The target is an FlgD Ig-like domain-containing protein from unclassified Candidatus Stahlbacteria, possibly just one domain of it: MKKILLFFLLFTFSGCDIVEVETKGIIKNLRFSPSAFDPYRGNTKIRYSLSKSATVTIWIERDEKLVRNIATDIKETQGTHEHSWLGGDNTQHFVSVGTYIGVVVTGDERGEATVEVFHW

The starting binder is a nanobody: QVQLQESGGGLVQAGGSLRLSCAASGNIFSTSDVGWYRQAPGKEREFVAGIKWDGSTDYADSVKGRFTISRDNAKNTVYLQMNSLKPEDTAVYYCAVIAPDEDDPDEVYVYWGQGTQVTVSS

Predicted structure:
Amino acid sequence: MKKILLFFLLFTFSGCDIVEVETKGIIKNLRFSPSAFDPYRGNTKIRYSLSKSATVTIWIERDEKLVRNIATDIKETQGTHEHSWLGGDNTQHFVSVGTYIGVVVTGDERGEATVEVFHW
Amino acid sequence: QVQLQESGGGLVQAGGSLRLSCAASGNIFSTSDVGWYRQAPGKEREFVAGIKWDGSTDYADSVKGRFTISRDNAKNTVYLQMNSLKPEDTAVYYCAVIAPDEDDPDEVYVYWGQGTQVTVSS
């Protein structure tokens, strides 16, 4: 896999690239609010907008491993949506200090945002 | 962008002392909570000590009575005085700044330093 990517890059010159235009994703403005939180004192919300109705799946991960399922195959209308994360994993324990990734998928589109967890 | 620089780590014998420093650019420490965290090999990063914007302090139980956090706003520096060090205190120590956004009262950011190694030999 890495060798294949390096071989592909060897055929692209500086200033000449394969333009992948991400002009019309369904998922917009994906973020956590707040961007950092302490689960013992508060929570966060994953927020985003959908440019059209879609079925979404949302989870939290760290180091490419599942931490928490937030929503699975839910139908959402066009517009702004938010879902709370209290900072717990799937076993109902607060997660460790660190950086976590919220993932929203719909169809073959994937959006990601980061959130910082700290303990005081 | 906030930049944090820790210093003062090193090798020390059990029972010894070290003072860690965390310096920041700008005036961020007067409006932020500042904490020291540590991470030992194979363990998760854990809270050690913190000083809030209002000057109040908090300590992990494992360091109470041995460690003292303080802040010098004129120097934009937070200190961790570590006394009576034990081999269990061996870790990389990180400074963290927990800062509210100036414009959005619901937004909070965390900034991490690069860490400084503390090694306590028995």

Residues are numbered sequentially along each chain, not by an antibody scheme. The site spans two stretches of the target, F32 to A36 and E116 to W120, plus the loop residues S96 and V97. The binder's CDR3 runs alongside the first stretch, while all three CDRs and the framework gather around target W120. Every structure and outcome here is a computed prediction, and real binding may differ. Each candidate is compared with the baseline, the best design so far.

Problem. Binder D33 packs on target W120, binder G50 grazes it, and binder V110 rests on target A36 and F118. What's the binding verdict on D33G/G50S/V110S?

Solution. Unfavorable: much weaker predicted binding, with no reliable pose. Stripping two packing side chains may be costly, but no mutation is isolated.

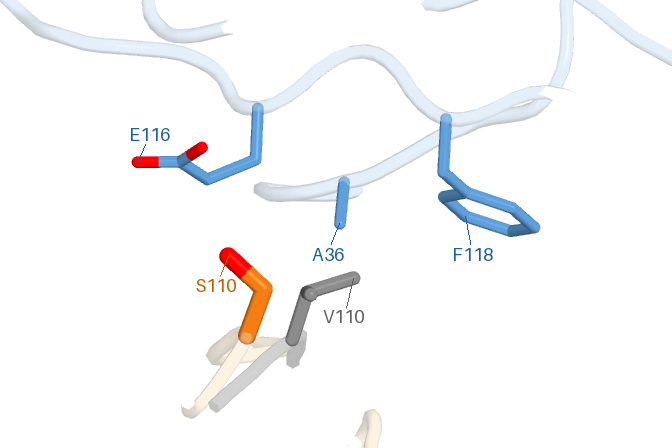
V110S overlaid on the baseline pose near target A36, E116 and F118, with the old side chain gray, the new one orange and target residues blue. Each close-up shows one of several predicted models, with close polar atoms joined by dashes; only those that persist from model to model count as bonds in the text.

Problem. Binder V110 sits against target A36 and F118. If the baseline acquires V110L, which way does binding move?

Solution. Upward, most likely, and this becomes the baseline. Leucine packs on target E116 and F118, giving up A36, while binder Y109 loosens from target S35. The longer hydrophobic side chain probably fits this surface better.

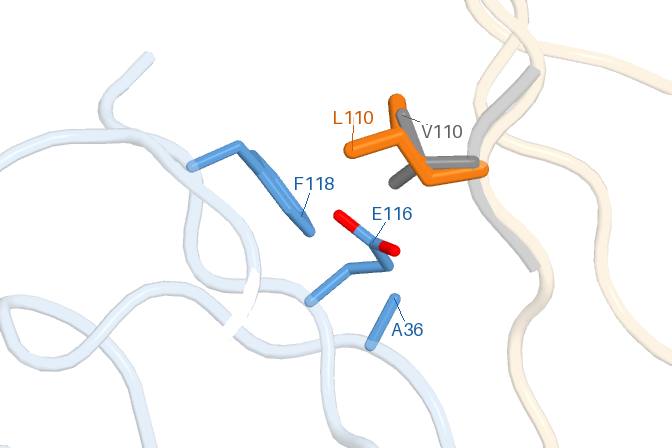
V110L with target A36, E116 and F118.

Problem. Binder Y109 now only brushes target S35 and A36. Would Y109I be worth keeping?

Solution. No, predicted binding declines sharply, and no dependable pose emerges. Such light contacts don't explain the loss; tyrosine may help shape CDR3.

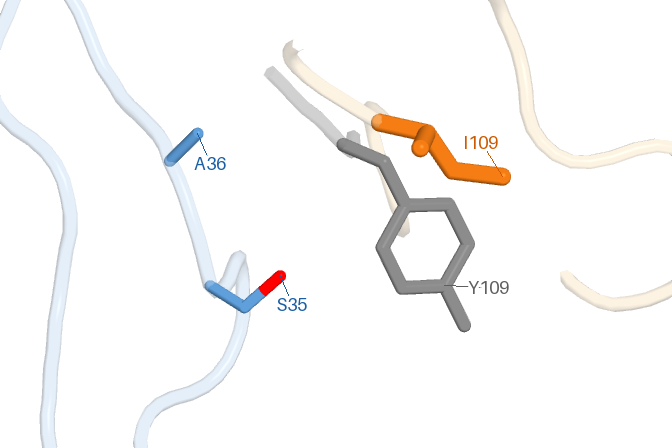
Y109I with target S35 and A36.

Problem. Binder L110 packs on target E116 and F118. Determine whether binding rises after L110W.

Solution. No, it is predicted to fall steeply, and the binder cannot be placed confidently. The position seems to have room for leucine but not a double ring.

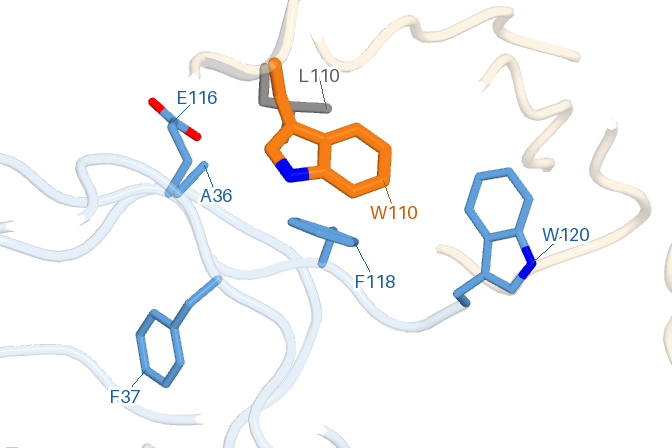
L110W overlaid on the baseline pose near target A36, E116 and F118.

Problem. Binder I98, in CDR3, touches both target F118 and W120. Would the binder bind better or worse after I98W?

Solution. Much worse, the model suggests, with no settled pose. Tryptophan probably crowds the two target rings.

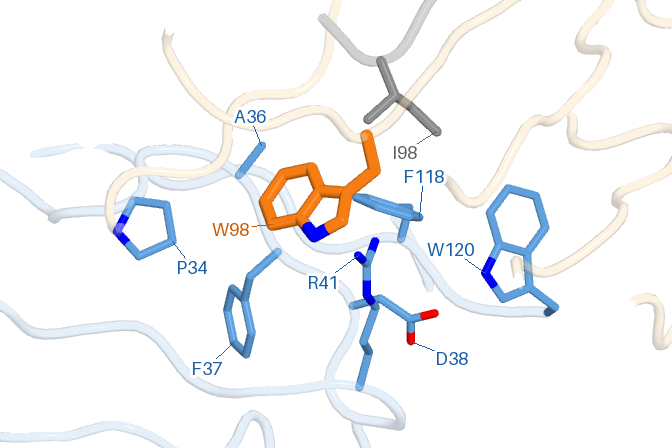
I98W with target A36, F118 and W120.

Problem. Binder P100, in CDR3, has no steady target contact. Characterise the binding outcome of P100R.

Solution. Improved predicted binding, and the baseline takes it on. Arginine makes no steady contact either, so any benefit is presumably indirect, perhaps through the shape or charge of this acidic loop.

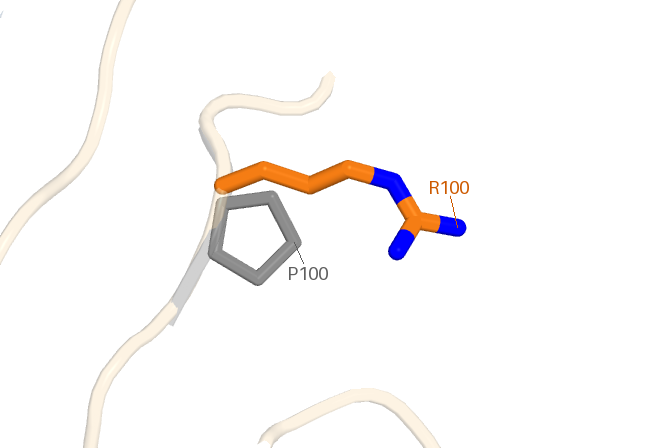
P100R, with no target residue close enough to draw.

Problem. Binder I98 lies against target F118 and W120. What's the verdict on I98P?

Solution. Unfavorable: far weaker predicted binding and no trustworthy pose. Proline lacks isoleucine's reach and may also distort the backbone.

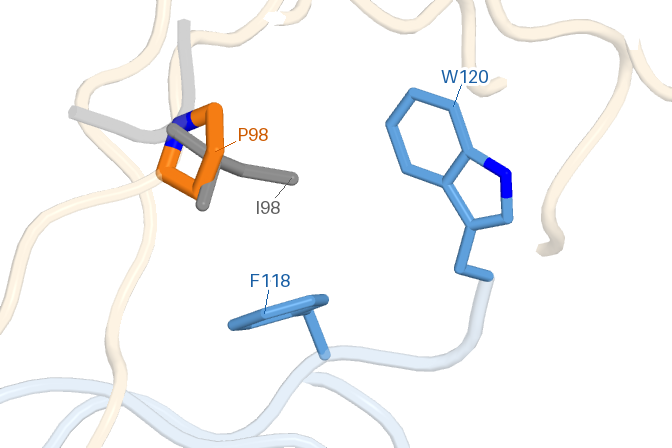
I98P overlaid on the baseline pose near target F118 and W120.

Problem. Binder A99, in CDR3, makes no lasting target contact. Where would A99K move binding?

Solution. Probably nowhere; the prediction stays about flat, and the baseline stands. Lysine also finds no steady partner on the target.

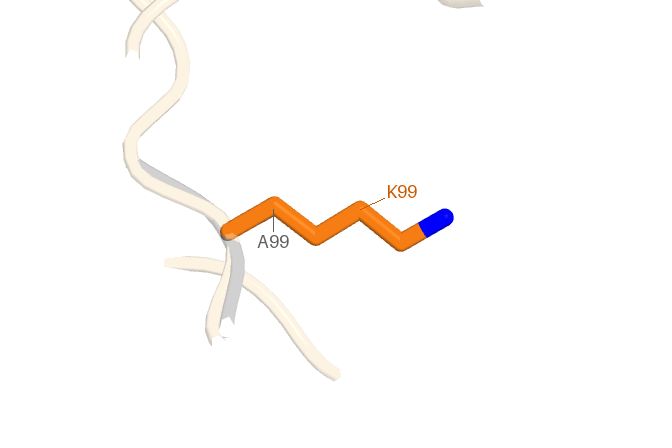
A99K, with no target residue within drawing range.

Problem. In CDR2, binder K52 and D58 pack on target W120, D58 also hydrogen bonds to it, and K52 lies near the like-charged target R41. Binder V108 packs on target P34 and pairs its backbone with S35 and A36. Is K52M/D58Y/V108I worth adopting?

Solution. No, predicted binding declines greatly. Both new CDR2 residues pack on W120, the charge clash disappears, and I108 adds packing on A36. The hydrogen bond to W120 is gone, however, a plausible but unproven cause.

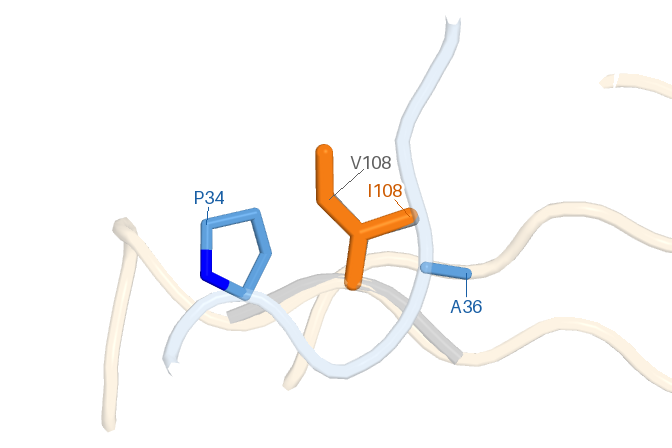
V108I with target P34 and A36.

Problem. In CDR1, binder D33 packs on target W120 and binder G35 skims it, while binder D104 has no steady contact. Does binding rise after D33N/G35R/D104N?

Solution. No, it is expected to plunge, and the pose becomes uncertain. Arginine may not fit beside W120, though the other mutations could contribute.

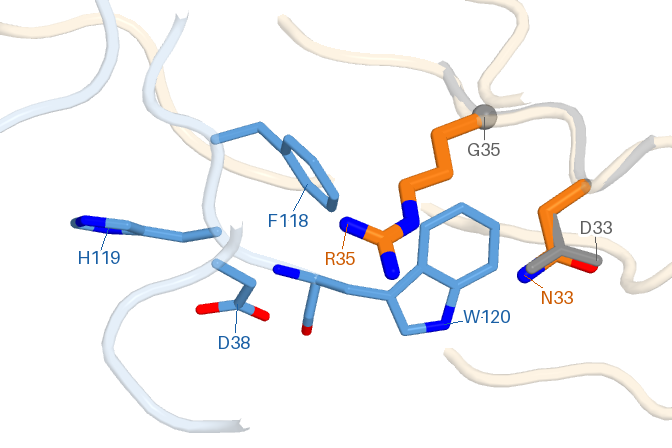
G35R and D33N overlaid on the baseline pose near target D38, H119 and W120.

Problem. Binder V108 rests on target P34, its backbone bonded to S35 and A36. Is binding better or worse after V108E?

Solution. Far worse, by prediction. Glutamate retains hydrogen bonds to S35 and A36 but loses the packing on P34, suggesting that a nonpolar side chain matters here.

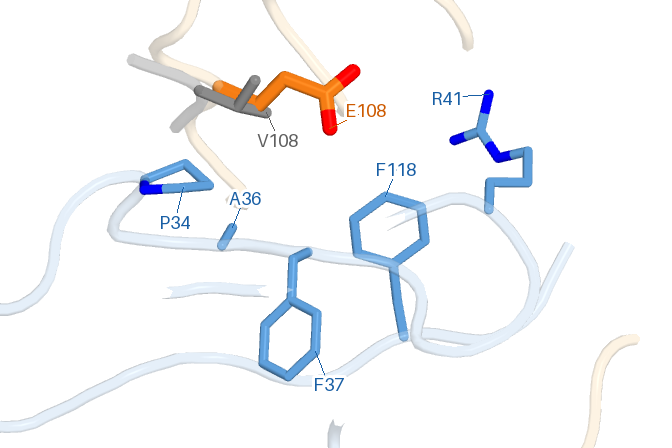
V108E with target P34, A36 and R41.

Problem. Binder W53 and D54, in CDR2, and A99 all lack steady target contacts. Characterise the outcome of W53S/D54Y/A99K.

Solution. Improved predicted binding, and all three join the baseline. None gains a steady contact, so the interface offers no explanation. A99K alone was neutral, which points toward the CDR2 pair or the combination.

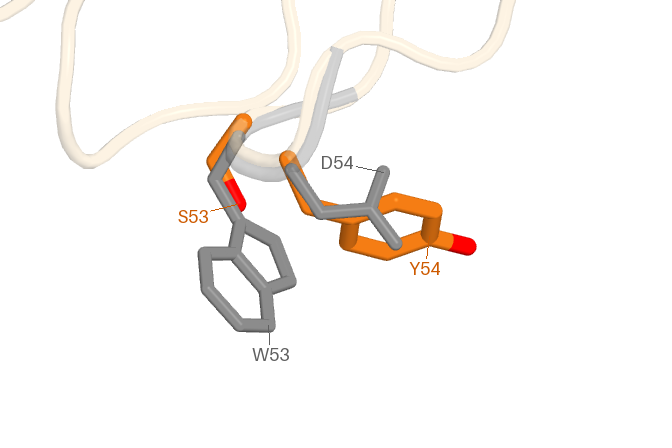
W53S and D54Y, with no target residue near enough to show.

Problem. Binder I98 spans target F118 and W120. What's the verdict on I98H?

Solution. Unfavorable: much weaker computed binding. Histidine still touches both rings, but binder Y37 stops packing on target H119. Along with the tryptophan and proline results, this suggests a snug fit to isoleucine's branched, nonpolar shape.

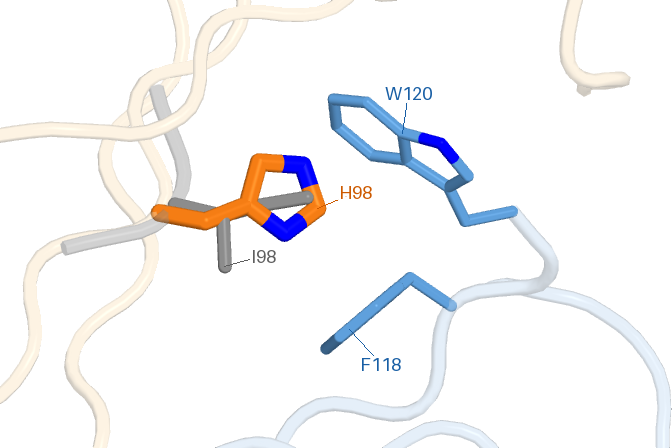
I98H with target F118 and W120.

Problem. Binder G50, in CDR2, lightly touches target W120. Which way would G50M move binding?

Solution. Far downward, most likely, with no convincing pose. Glycine's lack of a side chain probably leaves the space that W120 needs.

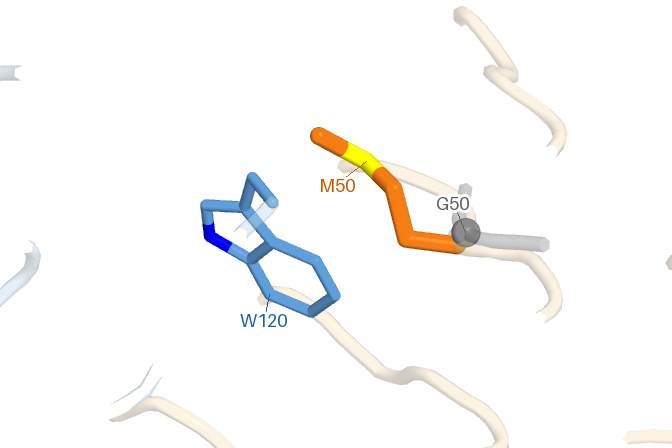
G50M with target W120.

Problem. Around target W120, binder D33 packs, G50 grazes, and D58 both packs and hydrogen bonds. Would D33T/G50L/D58S be worth keeping?

Solution. No, predicted binding drops heavily and the placement is unreliable. Leucine may crowd W120 while serine falls short of it, but their effects can't be separated from threonine's.

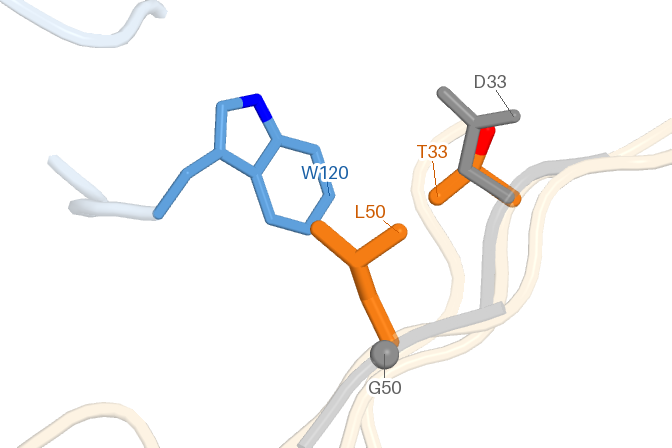
D33T and G50L with target W120.

Problem. Binder G50 sits just within reach of target W120. Determine whether binding rises after G50R.

Solution. No, it falls drastically in the model, again without a firm pose. Charged and nonpolar replacements fare alike, so bulk is the likely trouble.

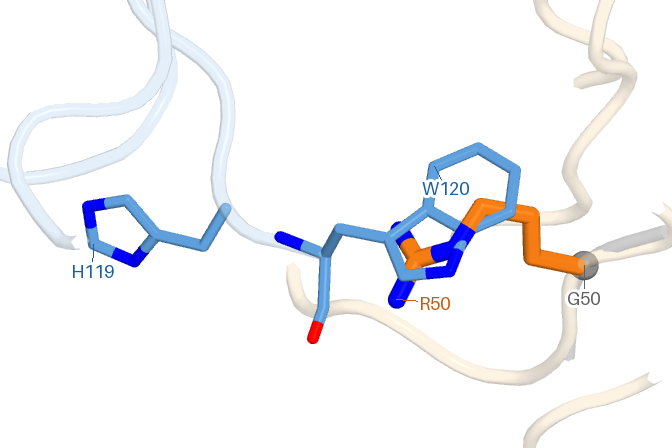
G50R overlaid on the baseline pose near target H119 and W120.

Problem. Binder D33 packs on target W120. Binder D106 brushes target S33 and P34, and binder Y109 brushes target S35 and A36. Is binding better or worse after D33P/D106S/Y109F?

Solution. Much worse, apparently. P33 still packs on W120, S106 keeps its faint contacts, and F109 packs on S35, so the contacts don't account for the predicted drop.

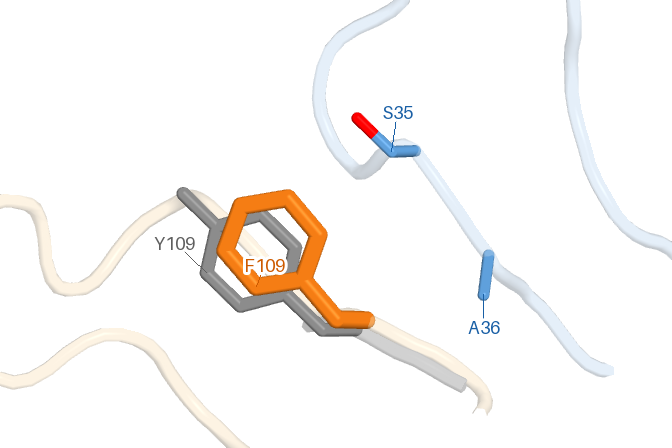
Y109F with target S35 and A36.

Problem. Binder V34 grazes target W120, binder V108 packs on target P34 and pairs with S35 and A36, and binder Y109 skims that same pair. Characterise the outcome of V34M/V108T/Y109R.

Solution. Severely impaired predicted binding. M34 and R109 remain peripheral, while T108 keeps the backbone pairing but loses P34. That echoes V108E, though any of the three may contribute.

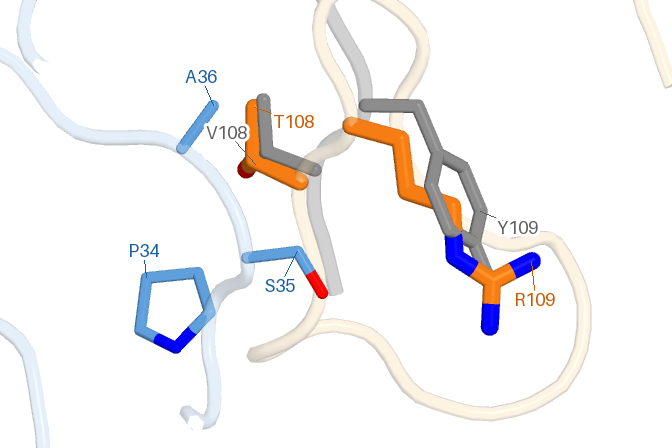
V108T and Y109R with target P34, S35 and A36.

The best design overall carries W53S/D54Y/A99K/P100R/V110L. It is predicted to bind far better than the start, with a confidently modelled interface: QVQLQESGGGLVQAGGSLRLSCAASGNIFSTSDVGWYRQAPGKEREFVAGIKSYGSTDYADSVKGRFTISRDNAKNTVYLQMNSLKPEDTAVYYCAVIKRDEDDPDEVYLYWGQGTQVTVSS

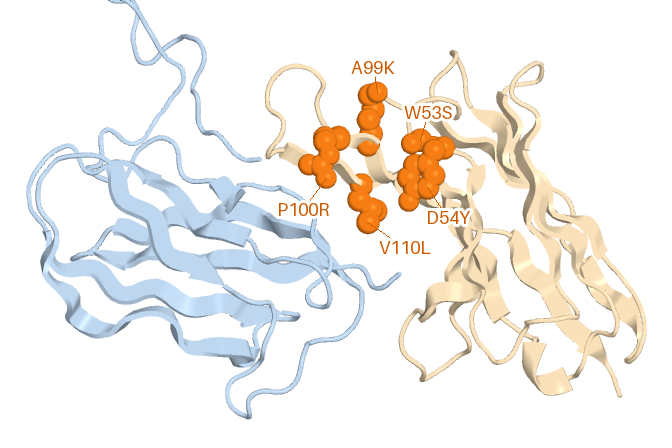
The final complex, with the target pale blue, the binder pale orange and the changed side chains as orange spheres.

The predictions favor enclosing target W120 with binder D33, F47, K52, D58 and I98, keeping the hydrogen bond from D58 and leaving glycine at binder 50 for space. Target F118 is best met by medium aliphatic side chains, isoleucine at binder 98 and leucine at 110. Along target P34 to A36, the model favors hydrogen bonds from binder E107, a nonpolar V108 with its backbone paired, and tyrosine retained at 109. The framework completes the interface, with binder Y37 on target H119, E44 on S96, and R45 and W112 on V97.

The predictions disfavor bulk at binder 50, rings at 98, tryptophan at 110 and acidic or, less certainly, other polar residues at 108. Apart from V110L, the predicted gains come from CDR positions with no steady target contact, so these look like the safer places to explore.